Student: The target is the ribosomal silencing factor RsfS from Nitrospirota: MSVSESKAKALAVASAILDKKATDVLILHIAKLTSVADYLVIGSGDSERQARAMADHVGDVLTAQGHRPLSTEGASSAKWVVMDFGDVIVHIFQKDIREHYALERLWGDAGQIRLPEERAVKAAPPTRTATRPARTRKRV

The starting binder is this nanobody: EVQLVESGGGLVQAGGSLGLSCSASGLNIRYSILGWYRQAPGKQREFVARISHLGFTDYADTVKGRFTISRDNAKNTVYLQMNSLKPEDTAVYYCSSLTTDLEEYWGQGTLVTVSS

Co-folded model of the target and the binder:
């Protein structure tokens, strides 16, 4: 069923970016709000390198499932990466870019503040806690 | 060379309607965030409306319910439909484009005058 397949694809995307330690992860069901896509998956990284790693991993995971993106934009700078899989659209931001432009207001009515990082992690399969050793996320 | 060109400005009576358009060249707007801003004489430029590449919209409180932003990617154009116009809507209206590389482009503006 296409809705069921689109949801599974969105969940796989969310899991893939969480594997690369994405923060502020949201999955939004937007089919009732726009004809452009069924699901929007959003996540943030701390750096260009991390954002690029998240995008690459999403691409690898979904290609292994037989899903290739229709387009990928912004990957060279990795400040704001859009991966368009048709029914699922992925946004990967460097965290400061997401905050500076207030991009969460652009999710329409479904653009409510979504699950905090802790809730998003609990919704995914268990990973090792602290796979990022006590670095920088707790800025001094 | 990137250019954004606004059109559709003019004089309109209070309570009337006016449609603005902004055509882009040298830039494909498909993944840009597009917006409209305005500047009244002696005032700072202020946000009016923006639309994401997904079609989601955001409006200044002062225009909600009266203005509608839309986009047509095939025509490389963004629109602003302005209804129930008030004299305080008088301003030069500018379109803008923010690319995924965070480059901002601005049009030259089009004047909208709303008379009572």
């Amino acid at each position: 069923m296409s809705v069921s397949e689109s949801k599974a694809k969105a969940l796989a995307v969310a899991s893939a970016i969480l594997d690369k330690k994405a923060t502020d992860v949201l999955i939004l069901h937007i089919a009732k709000l726009t004809s452009v896509a069924d699901y929007l998956v959003i996540g943030s990284g701390d750096s260009e390198r991390q954002a690029r790693a998240m995008a690459d991993h999403v691409g690898d995971v979904l290609t292994a499932q037989g899903h290739r993106p229709l387009s990928t934009e912004g990957a060279s700078s990795a400040k704001w990466v859009v991966m368009d899989f048709g029914d699922v659209i992925v946004h990967i931001f460097q965290k400061d870019i997401r905050e500076h432009y207030a991009l969460e207001r652009l999710w329409g009515d479904a653009g409510q503040i979504r699950l905090p990082e802790e809730r998003a992690v609990k919704a995914a399969p268990p990973t090792r806690t602290a796979t990022r050793p006590a670095r920088t996320r707790k800025r001094v | 060379e990137v250019q954004l060109v606004e059109s559709g400005g003019g004089l309109v009576q209070a309570g009337g309607s006016l449609g603005l358009s902004c055509s882009a060249s040298g830039l494909n707007i498909r993944y840009s965030i597009l917006g409209w801003y305005r500047q009244a004489p002696g005032k700072q430029r202020e946000f009016v409306a923006r639309i994401s590449h997904l079609g989601f919209t955001d409006y200044a409180d002062t225009v909600k319910g009266r203005f509608t932003i839309s986009r047509d990617n095939a025509k490389n154009t963004v629109y602003l439909q302005m209804n129930s116009l008030k004299p305080e809507d008088t301003a030069v209206y500018y379109c803008s484009s923010l690319t995924t590389d965070l480059e901002e482009y601005w049009g030259q503006g089009t004047l909208v005058t709303v008379s009572s």

How does it sit?

Tutor: The structures and binding outcomes here are all computed, not measured. Numbering is sequential along each chain, with no antibody scheme. In CDR1, binder Y31 lies against target strand residues S71, E73 and V82, and binder I33 against target W80 and L106. In CDR2, binder L54 and F56 cover a hydrophobic patch including target I30, L33, V36 and W107, while binder D58 forms a salt bridge with target R105. In CDR3, binder L98 and L102 meet target helix residue Y101.

Student: What does Y31F+I33V do?

Tutor: It is predicted to be neutral. F31 loses the hydrogen bond to target S71 but still rests on E73 and V82 and adds D84. V33 keeps target W80 and L106. The tyrosine hydroxyl seems dispensable, and we stay with the starting design.

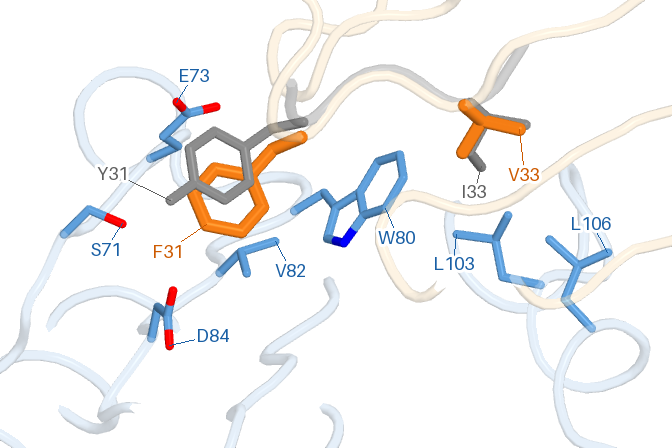
Y31F+I33V near target S71, E73, W80, V82 and L106, with old side chains gray, new ones orange and target residues blue. The close-ups each come from a single predicted structure, whose polar contacts are dashed; some don't hold up in repeat predictions, and the text doesn't count them.

Student: And Y31V+L98S?

Tutor: This design is predicted to bind worse. It yields no reliable pose, so its contacts cannot be read. Smaller side chains may cover target V82 and Y101 poorly, but either substitution could be responsible.

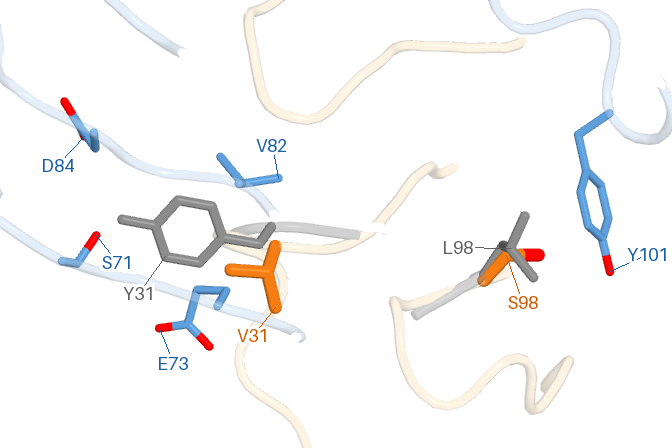
Y31V+L98S laid onto the earlier pose, with target S71, E73, V82 and Y101.

Student: What about S32A+L102I?

Tutor: Predicted affinity is higher, and this becomes the working design. Position 32 has no consistent target contact either way. I102 retains target K79, I97 and Y101 and also reaches W80, while binder E104 gains a hydrogen bond to target Y101. Isoleucine's branching may fit better here, though the two substitutions share the credit.

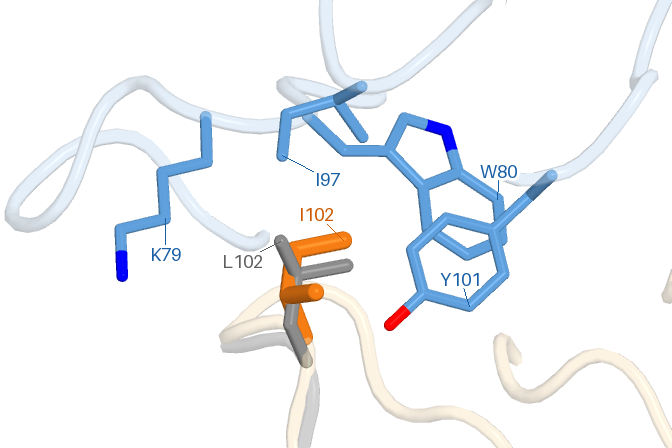
L102I among target K79, W80, I97 and Y101.

Student: How does Y31L fare?

Tutor: Predicted affinity is essentially unchanged, so tyrosine stays. The pose shifts and the hydrogen bonds Y31 now makes to target S71 and D84 disappear, but leucine still lies on E73 and V82. Covering that surface may matter more than being aromatic.

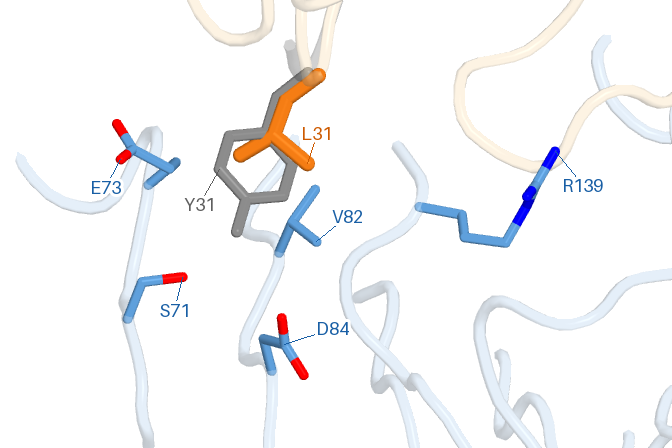
Y31L beside target S71, E73, V82 and D84.

Student: What happens with F56L?

Tutor: It is predicted to improve binding and is carried forward. Leucine keeps target L33, L106 and W107 and lets go of I30. Both side chains suit a hydrophobic patch, and the contacts don't explain the gain.

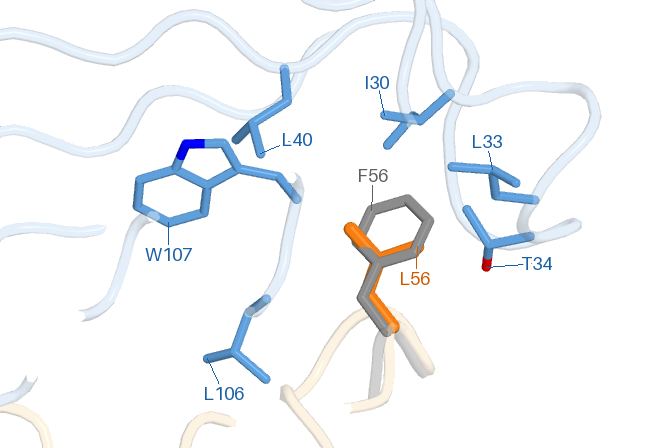
F56L with target I30, L33, L106 and W107.

Student: And Y31G+D58Y?

Tutor: That is predicted to be strongly deleterious, and no dependable pose emerges. Glycine removes the side chain lying on target E73 and V82, while tyrosine replaces a negative charge beside target R105 with a bulky ring. Either could plausibly be costly.

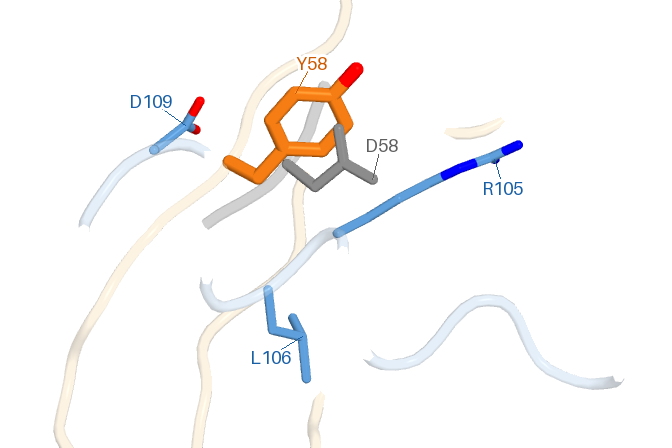
D58Y near target R105 and L106.

Student: What does T57M change?

Tutor: It is predicted to be neutral. Threonine and methionine both only graze target R105 and L106, so the longer side chain apparently finds nothing to grip. The working design keeps T57.

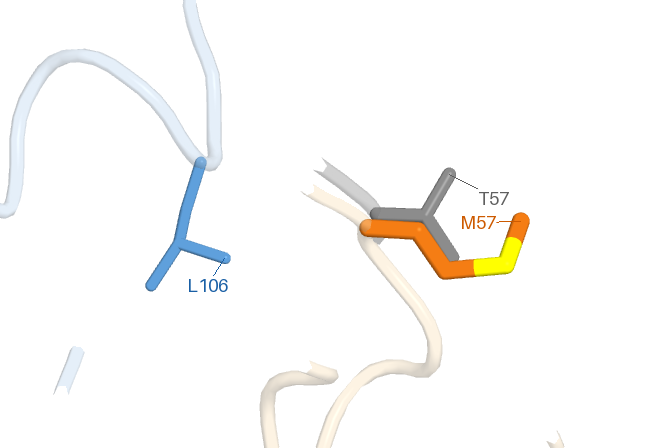
T57M near target L106.

Student: What about T57Y+D58N?

Tutor: This design is predicted to bind much worse. N58 still lies against target R105, without aspartate's complementary charge, and Y57 only brushes L106. The pose moves, and binder S52 and L56 both lose target L106. The missing charge or the added bulk could be the cause.

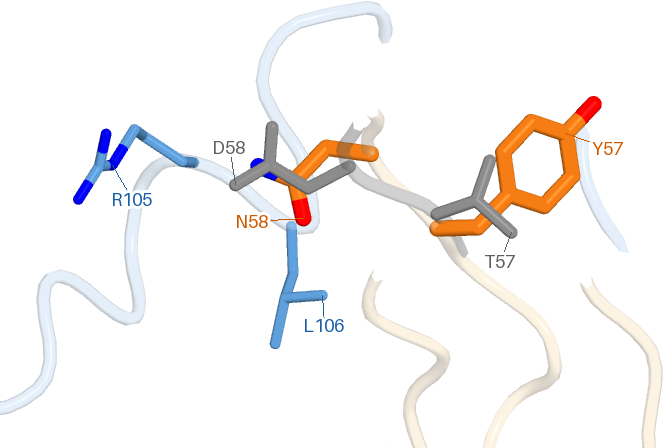
T57Y+D58N beside target R105 and L106.

Student: How about G55L?

Tutor: It is predicted to be beneficial and joins the working design. Glycine has no stable target contact, whereas leucine settles against target V36. Binder L54 also gains target I30, and binder Y31 now packs against S71 and D84. The added hydrophobic contact seems to outweigh losing the hydrogen bonds from binder Y31 to target S71 and binder H53 to target H91, along with binder S52's contact with L106.

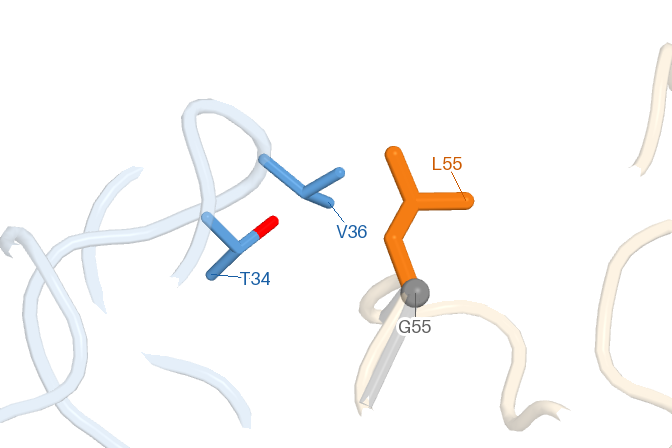
G55L next to target T34 and V36.

Student: And A32L+E104H?

Tutor: Predicted affinity is lower, so both are set aside. Position 32 still makes no lasting target contact, and H104 both touches and hydrogen-bonds to target Y101, as glutamate does. These contacts leave the drop unexplained.

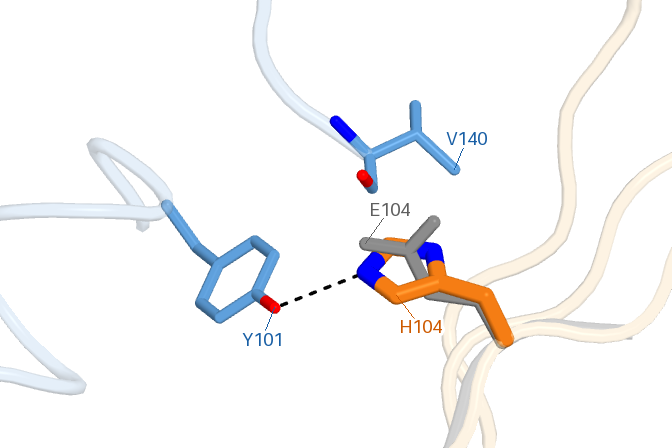
E104H with target Y101, the old binder laid onto the new pose.

Student: What does L56F do at this point?

Tutor: It is predicted to be neutral, and leucine stays. L56 now touches target L33 and W107; phenylalanine adds I30, T34 and L106, and binder D101 packs against target S77. More contact need not mean higher predicted affinity, and leucine's earlier edge may depend on its neighbours.

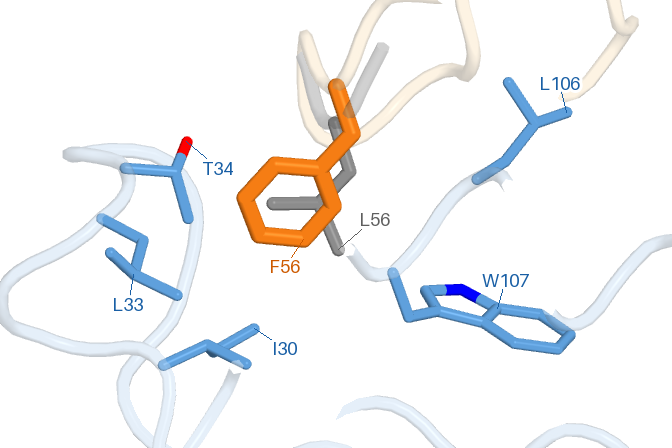
L56F among target I30, L33, T34, L106 and W107.

Student: What about L55F+T99G?

Tutor: The pair is predicted to impair binding severely. F55 still meets target V36, and position 99 only skims target W80 either way, but the pose shifts. Binder H53 regains target H91, while binder D101 and E104 lose their hydrogen bonds to target S77 and Y101. Glycine may loosen CDR3, or the larger ring may displace the binder.

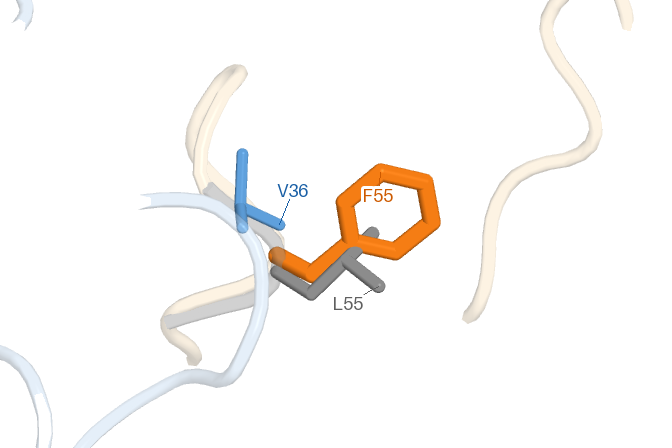
L55F beside target V36, the old binder laid onto the new pose.

Student: And S52L+L54V?

Tutor: This design is predicted to bind better and becomes the working design. Where serine only grazes target L106, L52 lightly touches L40, W80, H91, L106 and W107. V54 gives up target L40 but keeps I30, V36, I89 and its backbone hydrogen bond to T34. Binder D58 gains target L106. Leucine may partly fill a greasy hollow while valine makes room, though neither is tested alone.

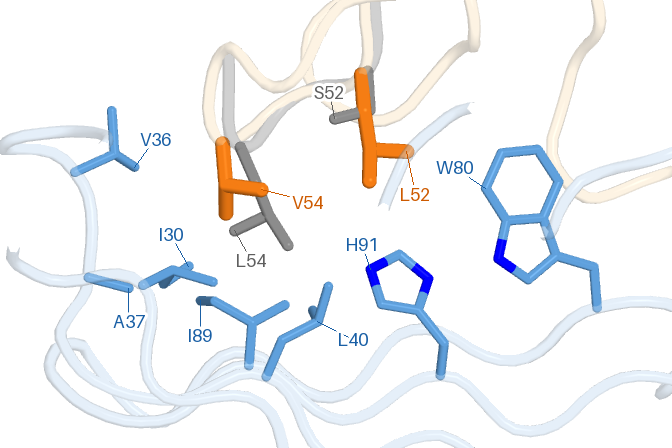
S52L+L54V with target I30, V36, L40, W80, I89 and H91, the old binder laid onto the new pose.

Student: How does L98A fare?

Tutor: It is predicted to be deleterious, so L98 stays. Alanine still touches target Y101, but its neighbours rearrange. Binder I33 trades target L106 for Y101, binder I102 loses Y101, and binder D101 loses its hydrogen bond to S77, although binder E104 gains one to target H100. Leucine's bulk probably supports the surrounding packing.

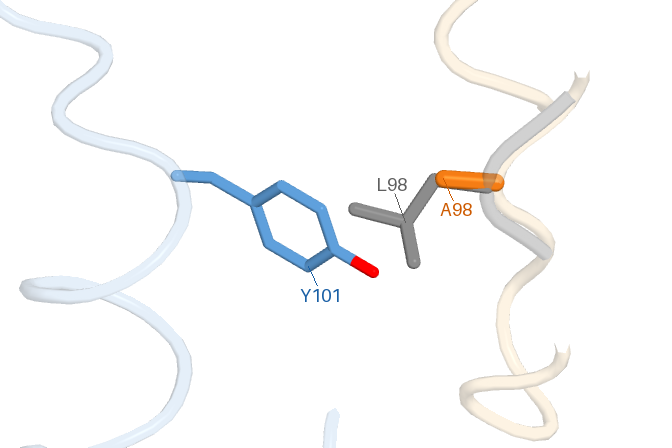
L98A against target Y101.

Student: What about L52N+D101S?

Tutor: Predicted affinity is lower. N52 grazes only target L106, and binder V54 loses target I89. S101 merely brushes target S77 and K79, without aspartate's hydrogen bond to S77. A polar amide may suit the hollow poorly, but the lost bond could matter as much.

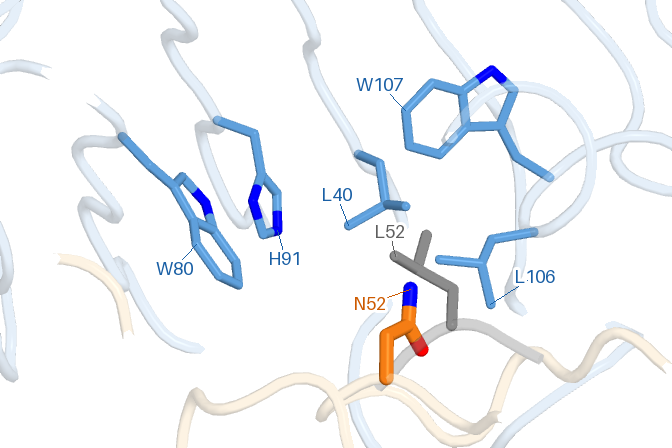
L52N near target L40, W80, H91, L106 and W107.

Student: Which design comes out best overall?

Tutor: The one carrying S32A+S52L+L54V+G55L+F56L+L102I, which is predicted to bind far better than the start, with a confidently modelled interface: EVQLVESGGGLVQAGGSLGLSCSASGLNIRYAILGWYRQAPGKQREFVARILHVLLTDYADTVKGRFTISRDNAKNTVYLQMNSLKPEDTAVYYCSSLTTDIEEYWGQGTLVTVSS

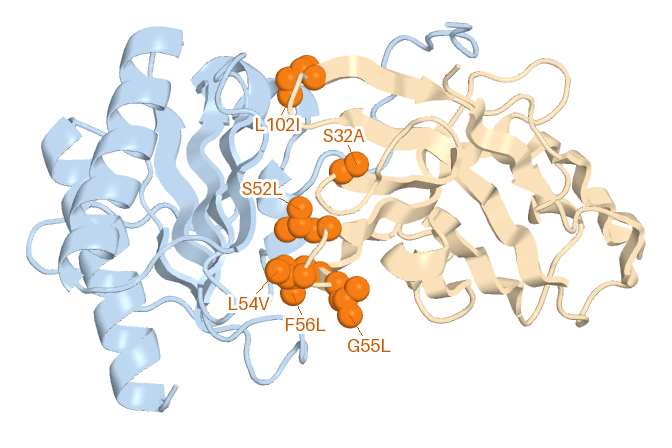
The final complex, target pale blue and binder pale orange, with side chains that differ from the start as orange spheres.

Student: So what does this target want from a binder?

Tutor: The predictions favor hydrophobic CDR2 side chains over target I30, L33, V36 and W107: leucine at binder 55, leucine or phenylalanine at 56, and leucine at 52 paired with valine at 54. Around target Y101 and W80, they favor leucine at binder 98 and isoleucine at 102, the latter tested only alongside A32. Binder 31 seems to need a sizeable side chain over target E73 and V82, whether tyrosine, phenylalanine or leucine.

Among polar binder residues, the favored designs keep D58 beside target R105, D101 bonded to target S77, and E104 bonded to target Y101. Avoid alanine at 98. Be wary too of small residues at 31, an uncharged 58, asparagine at 52, leucine at 32, glycine at 99 and rings at 55 or 57, though these come only from paired substitutions, so the individual blame is uncertain.